Student: The target is the DUF5678 domain-containing protein from Omnitrophica WOR_2 bacterium GWA2_47_8: MQKHSHALDWMSAHPEEVDKHGGKWVAVTDGGIVASGDSLPEVSSVLRRKGMKLDDVMVMKVPRKDEEMLAFT

The starting nanobody, numbered sequentially, is: QVQLVESGGGLVQTGDSLRLSCAASGRTFSNYLVGWFRQAPGKERELVAAIRGDGSRTYYADFAKGRFTISRDNAKNMLYLRMSSLKPEDTAVYYCAAAALQSIPLSAEFYAYWGQGTQVTVSS

Tutor: Every structure and outcome here is a prediction, with no measurement behind it.

Student: What happens with Ile104Val and Tyr113Arg, both in the binder's CDR3?

Tutor: The pair is expected to reduce affinity, so the starting design remains the current lead. Ile104 only grazes the target's Glu68 and Met69, while Tyr113 rests against its Gln2 and Leu8. Arginine may cover that leucine less well than a ring, but the mutant has no reliable pose to show it.

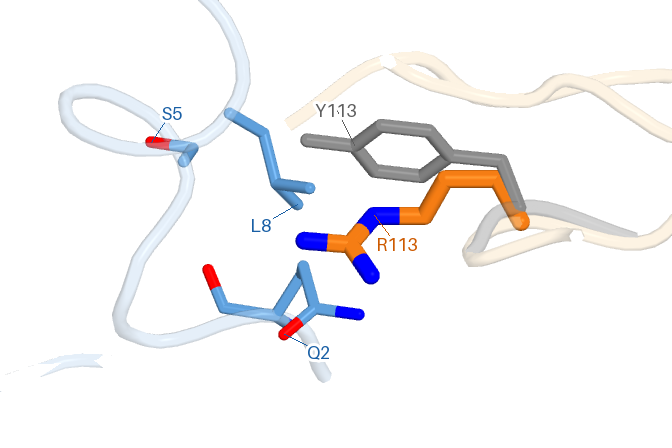
Tyr113Arg overlaid on the earlier pose near Gln2, Ser5 and Leu8, with the old side chain gray, the new one orange and target residues blue. Only one of the repeated predictions is pictured each time, with dashes for its possible hydrogen bonds; some don't hold up in repeat predictions, and the text doesn't count them.

Student: And Tyr59Gln, in CDR2?

Tutor: Predicted affinity is essentially unchanged, and the swap is not kept. Glutamine lies against the target's Met69 just as tyrosine does, suggesting that this contact needs no aromatic ring.

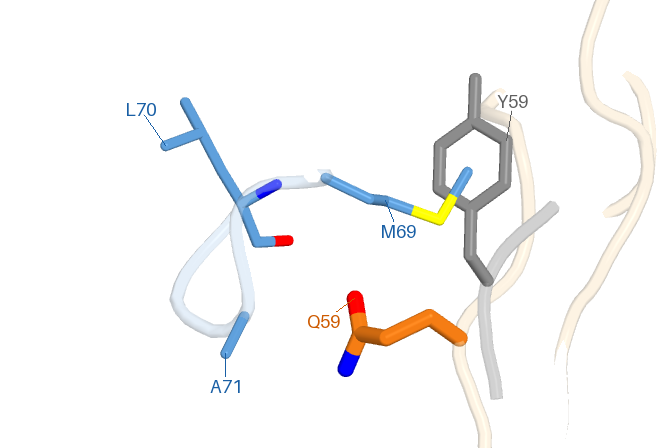
Tyr59Gln beside the target's Met69, Leu70 and Ala71.

Student: What about Ser103Gly, in CDR3?

Tutor: This is expected to reduce affinity sharply. Serine sits against the target's Glu68, and with glycine the binder cannot be placed reliably. Removing the side chain may both sacrifice that contact and loosen the loop.

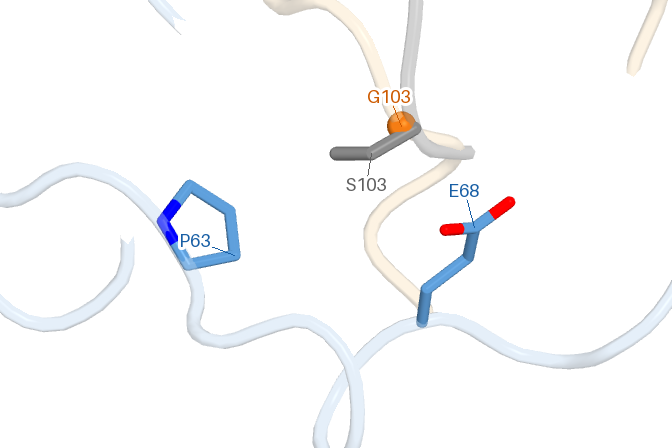
Ser103Gly overlaid on the earlier pose, near the target's Pro63 and Glu68.

Student: How does Leu101Ile fare, in the same loop?

Tutor: It is expected to leave affinity about the same, so the current lead stands. Isoleucine keeps leucine's contact with the target's Pro63 and adds Met60, but the binder's Tyr32 loses its hydrogen bond to the backbone of target Leu8. Gain and loss may cancel.

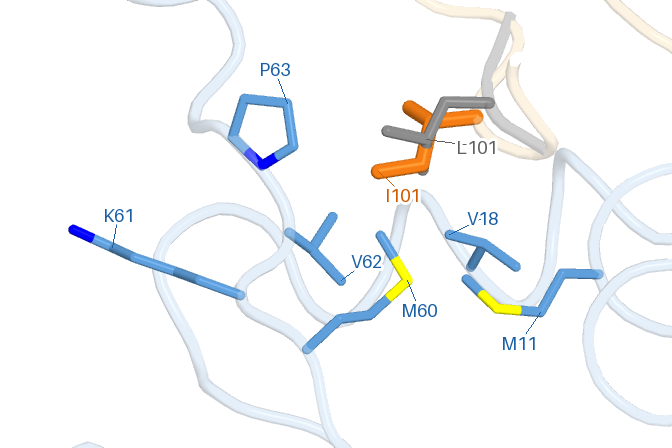
Leu101Ile among target residues including Met60, Lys61 and Pro63.

Student: Suppose we combine Gly53Ser, Tyr59Leu and Phe110Tyr.

Tutor: Together they are expected to enhance affinity, and this mutant becomes the current lead. In CDR3, Phe110 touches the target's Pro63, whereas Tyr110 also reaches Met60, spreading its ring over more nonpolar surface. Position 53 in CDR2 makes no lasting contact either way, Leu59 gives up the target's Met69, and Ser103 slackens against its Glu68. Tyr110 is a plausible contributor, but no swap is isolated.

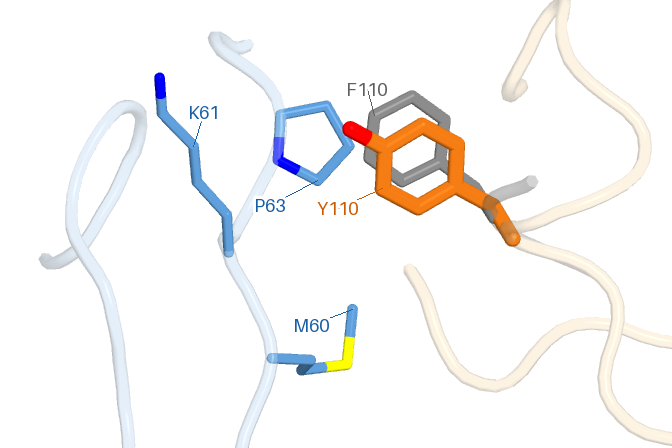
Phe110Tyr beside the target's Met60, Lys61 and Pro63.

Student: On that background, what do Thr28Val and Arg52Tyr do?

Tutor: They are expected to reduce affinity greatly, and the pose becomes uncertain. Thr28 in CDR1 touches and hydrogen-bonds to the target's Asp9, and valine has a similar shape without the hydroxyl. That could explain the loss, though Arg52 in CDR2 might matter despite having no persistent contact here.

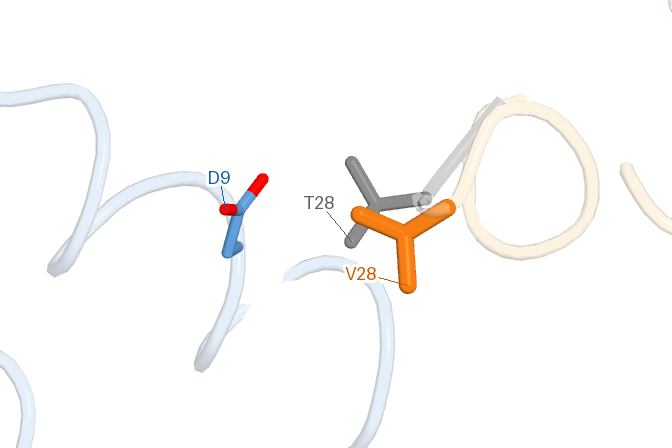
Thr28Val overlaid on the earlier pose, next to the target's Asp9.

Student: What about Ala100Asn, Ile104Lys and Leu106Ile, all in CDR3?

Tutor: Expect much reduced affinity, with no dependable pose. Ala100 nestles against Leu8, Met11 and Ser12 on a target helix, where a larger, polar asparagine may fit badly. Ile104 and Leu106 only brush the target's Glu68 and Ala71, respectively, but their swaps could share the blame.

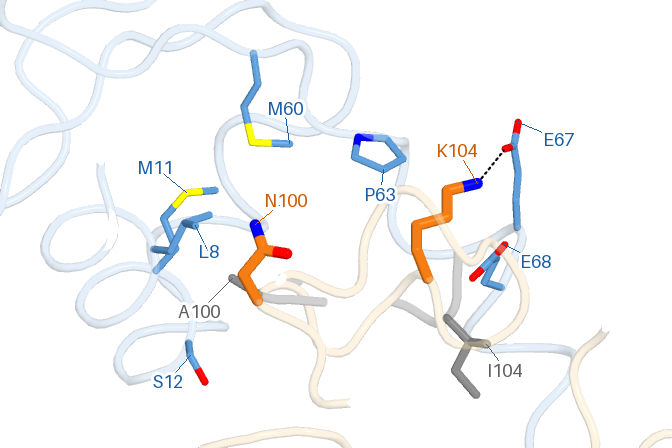
Ala100Asn and Ile104Lys with target residues including Leu8, Met11, Ser12 and Glu68.

Student: And Tyr32Leu with Leu59Tyr?

Tutor: A large reduction in affinity is expected, and the binder sits differently. Tyr32 in CDR1 lies against the target's Leu8 and Ser12, hydrogen-bonding to Asp9 and to the backbone of Leu8 and Asp9. Leucine has neither ring nor hydroxyl and holds no stable contact, while Tyr59 now meets the target's Thr73. Since the starting design tolerates Tyr59, losing Tyr32 seems the likelier cause.

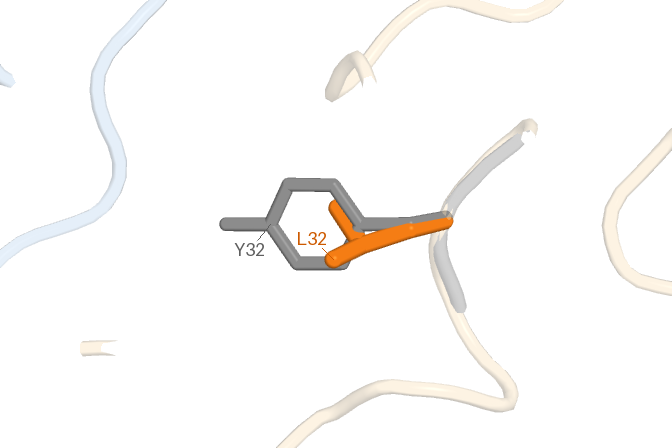
Tyr32Leu with the old binder overlaid on the new pose, and no target residue close enough to draw.

Student: How do Asn31Ser, Ala100Ser and Tyr110Phe compare with the current lead?

Tutor: They are expected to reduce affinity substantially, and no trustworthy pose emerges. In the current lead, Asn31 in CDR1 touches the target's Ser12 and Ala13, Ala100 fits against the same helix, and Tyr110 covers its Met60 and Pro63. Shortening the first, making the second polar and removing the third's hydroxyl might disturb both patches.

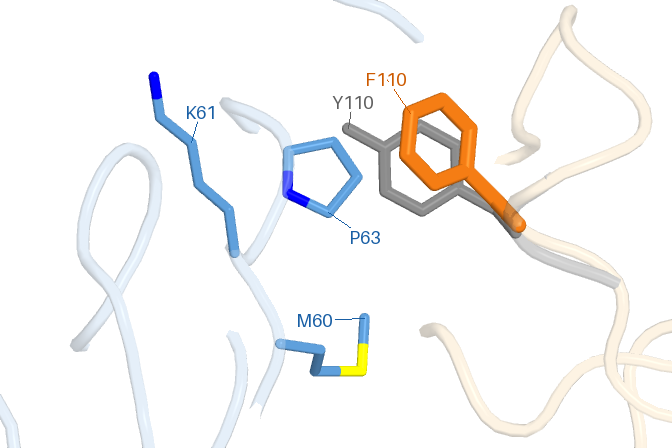
Tyr110Phe overlaid on the earlier pose, near the target's Met60, Lys61 and Pro63.

Student: What if Asn31Ser comes with Arg52Ser and Leu59Tyr instead?

Tutor: That too is expected to reduce affinity markedly. The binder shifts, and position 31 leaves the target's Ser12 and Ala13 to skim His4, Ser5 and Leu8. Tyr59 again finds target Thr73, and position 52 has no lasting contact before or after. Asparagine may help position CDR1, but these contacts don't identify the cause.

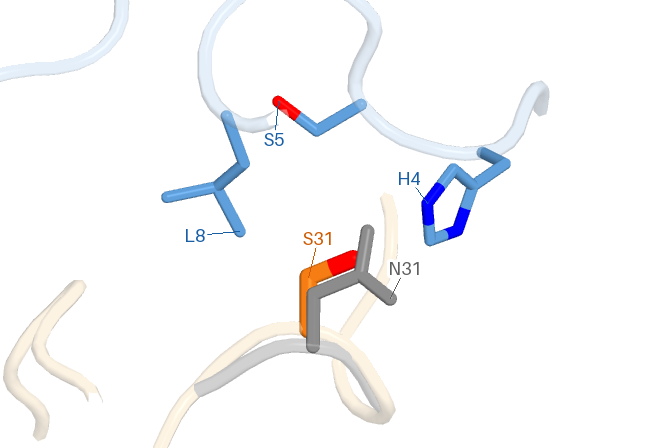
Asn31Ser near the target's His4, Ser5 and Leu8, with the old binder overlaid on the new pose.

Student: And Asn31Ser with Leu106Pro and Tyr113Ile?

Tutor: Affinity is expected to be greatly reduced, with the placement unresolved. Besides shortening Asn31, this removes the Tyr113 ring from the target's Gln2 and Leu8. Leu106 hardly reaches target Ala71, but proline restricts the backbone and could reshape CDR3. Any of the three might be responsible.

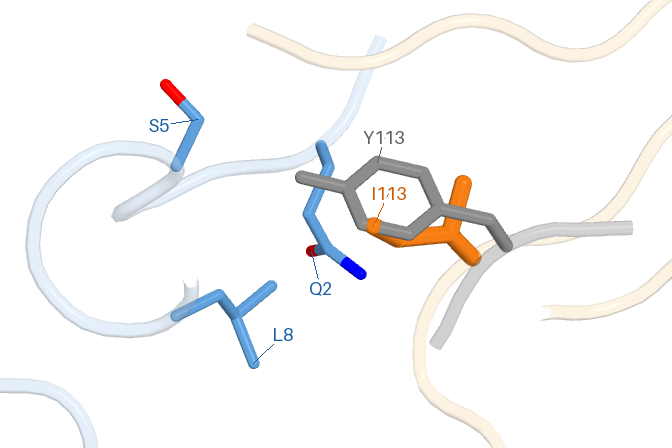
Tyr113Ile beside the target's Gln2, Ser5 and Leu8.

Student: What comes of Leu101Ile with Ser103Val?

Tutor: This pair is expected to enhance affinity, and it joins the current lead. Ser103 only grazes the target's Lys65 and Glu68, whereas valine presses against Pro63, Arg64 and Lys65, probably suiting the proline ring and the nonpolar stems of the charged residues. Position 101 keeps target Pro63 but loses Met60, while the binder's Ala100 and Gln102 let go of Met11 and Pro15, respectively. Leu101Ile alone made little difference earlier, which points toward valine, although the background differs.

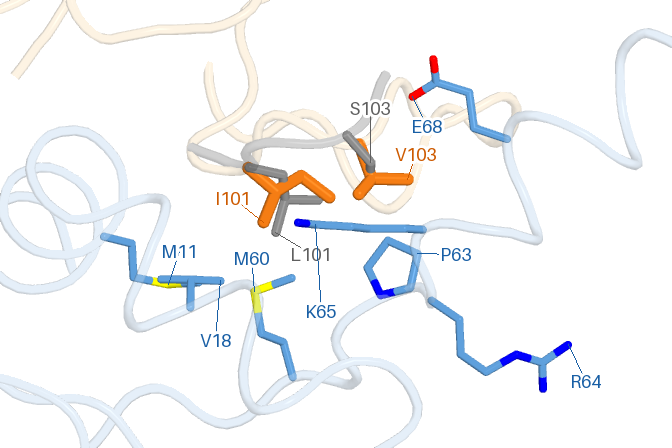
Ser103Val and Leu101Ile with target residues including Met60, Pro63, Arg64 and Lys65.

Student: What does Pro105Thr do in that CDR3?

Tutor: It is expected to enhance affinity and is carried into the current lead. Pro105 has no lasting contact by this stage, while threonine settles against the target's Pro63. The binder's Leu59 and Val103 also gain contact with target Glu68. Releasing proline's backbone constraint may let the loop fit more closely.

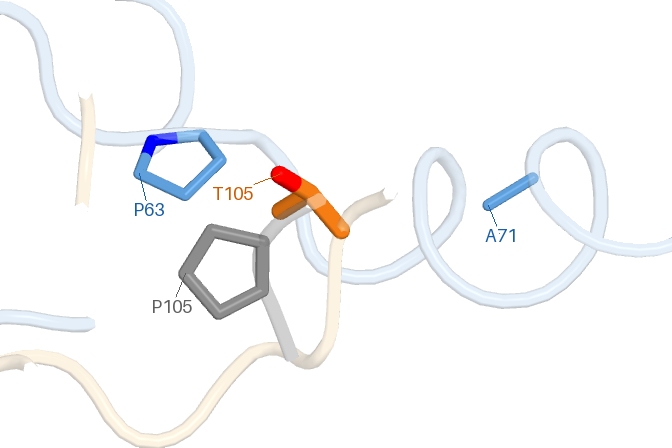
Pro105Thr near the target's Pro63 and Ala71.

Student: How about Arg57His with Ala100Lys?

Tutor: A steep reduction in affinity is expected, without a credible pose. Arg57 in CDR2 lies against the target's Glu68 and forms a salt bridge, which the shorter, mostly neutral histidine is unlikely to keep. Ala100 touches target Leu8, Met11 and Ser12, where a long, charged lysine probably lacks room.

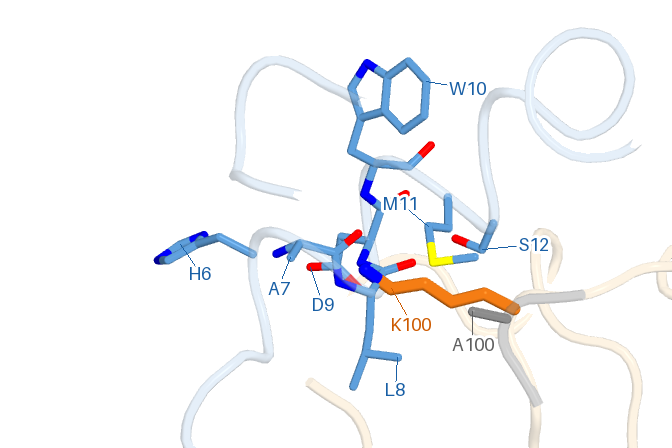
Ala100Lys overlaid on the earlier pose, near target residues including Leu8, Met11 and Ser12.

Student: And Thr28Tyr, Ile104Leu and Tyr110Asp?

Tutor: These are expected to reduce affinity heavily, and the pose is again uncertain. Bulky tyrosine may disrupt Thr28's hydrogen bond to the target's Asp9. Ile104 now touches target Glu68 and Phe72, with a backbone hydrogen bond to Glu68, and leucine branches differently. Aspartate replaces Tyr110's ring with a charge beside the target's nonpolar Met60 and Pro63. Each could hurt.

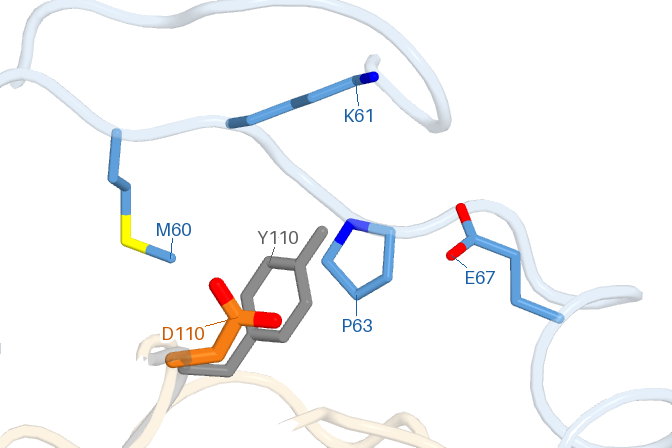
Tyr110Asp overlaid on the earlier pose, near the target's Met60, Lys61, Pro63 and Glu67.

Student: What happens with Ile104Tyr and Leu106Tyr?

Tutor: The two rings are expected to reduce affinity considerably. Tyr104 still touches the target's Glu68 but loses Phe72 and the backbone hydrogen bond, while position 106 moves from target Ala71 to Leu70. The binder's Ile101 gains Met60, but its Arg57 and Leu59 no longer rest on Glu68, nor its Tyr32 on Leu8. The added bulk seems to unsettle the wider interface.

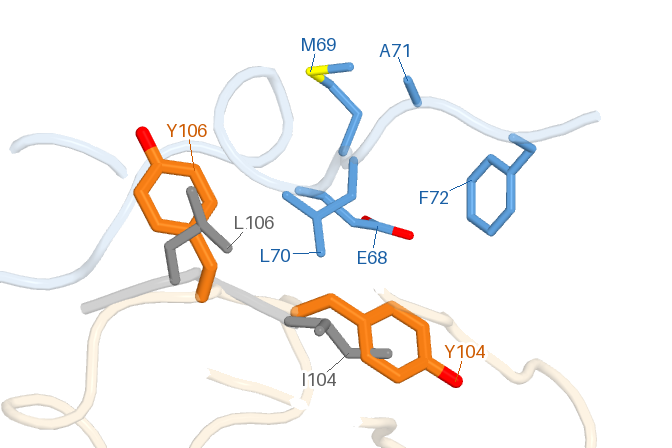
Leu106Tyr and Ile104Tyr beside the target's Glu68, Leu70, Ala71 and Phe72.

Student: Which design is best overall?

Tutor: The one carrying Gly53Ser, Tyr59Leu, Leu101Ile, Ser103Val, Pro105Thr and Phe110Tyr. It is expected to enhance affinity greatly over the start, and its interface is modelled with confidence: QVQLVESGGGLVQTGDSLRLSCAASGRTFSNYLVGWFRQAPGKERELVAAIRSDGSRTLYADFAKGRFTISRDNAKNMLYLRMSSLKPEDTAVYYCAAAAIQVITLSAEYYAYWGQGTQVTVSS

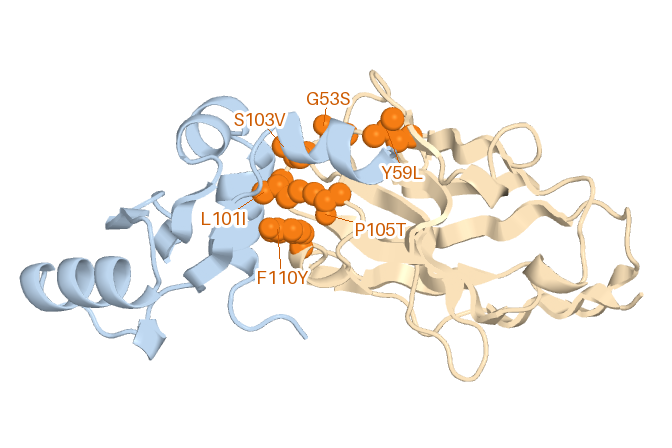
The final complex, with the target pale blue, the binder pale orange and side chains that differ from the start as orange spheres.

Student: So what does this target want from a binder?

Tutor: The predictions favor covering three patches. Around the target's Leu8, Asp9 and Ser12, they favor hydrogen-bonding side chains at binder Thr28 and Tyr32, asparagine at 31, a small alanine at 100, and the Tyr113 ring against Leu8 and Gln2.

Around the target's Met60 and Pro63, they favor largely nonpolar packing from binder Tyr110, leucine or isoleucine at 101, and compact, branched Val103 and Thr105. Around the target's Glu68, Ala71 and Phe72, they favor salt bridges from binder Arg52 and Arg57 to the glutamate, with aliphatic Leu59, Ile104 and Leu106 alongside.

They disfavor glycine at binder position 103 and, less certainly because these swaps come in groups, larger or polar residues at 100, losing the rings at 32, 110 or 113, and bulky aromatics at 104 and 106.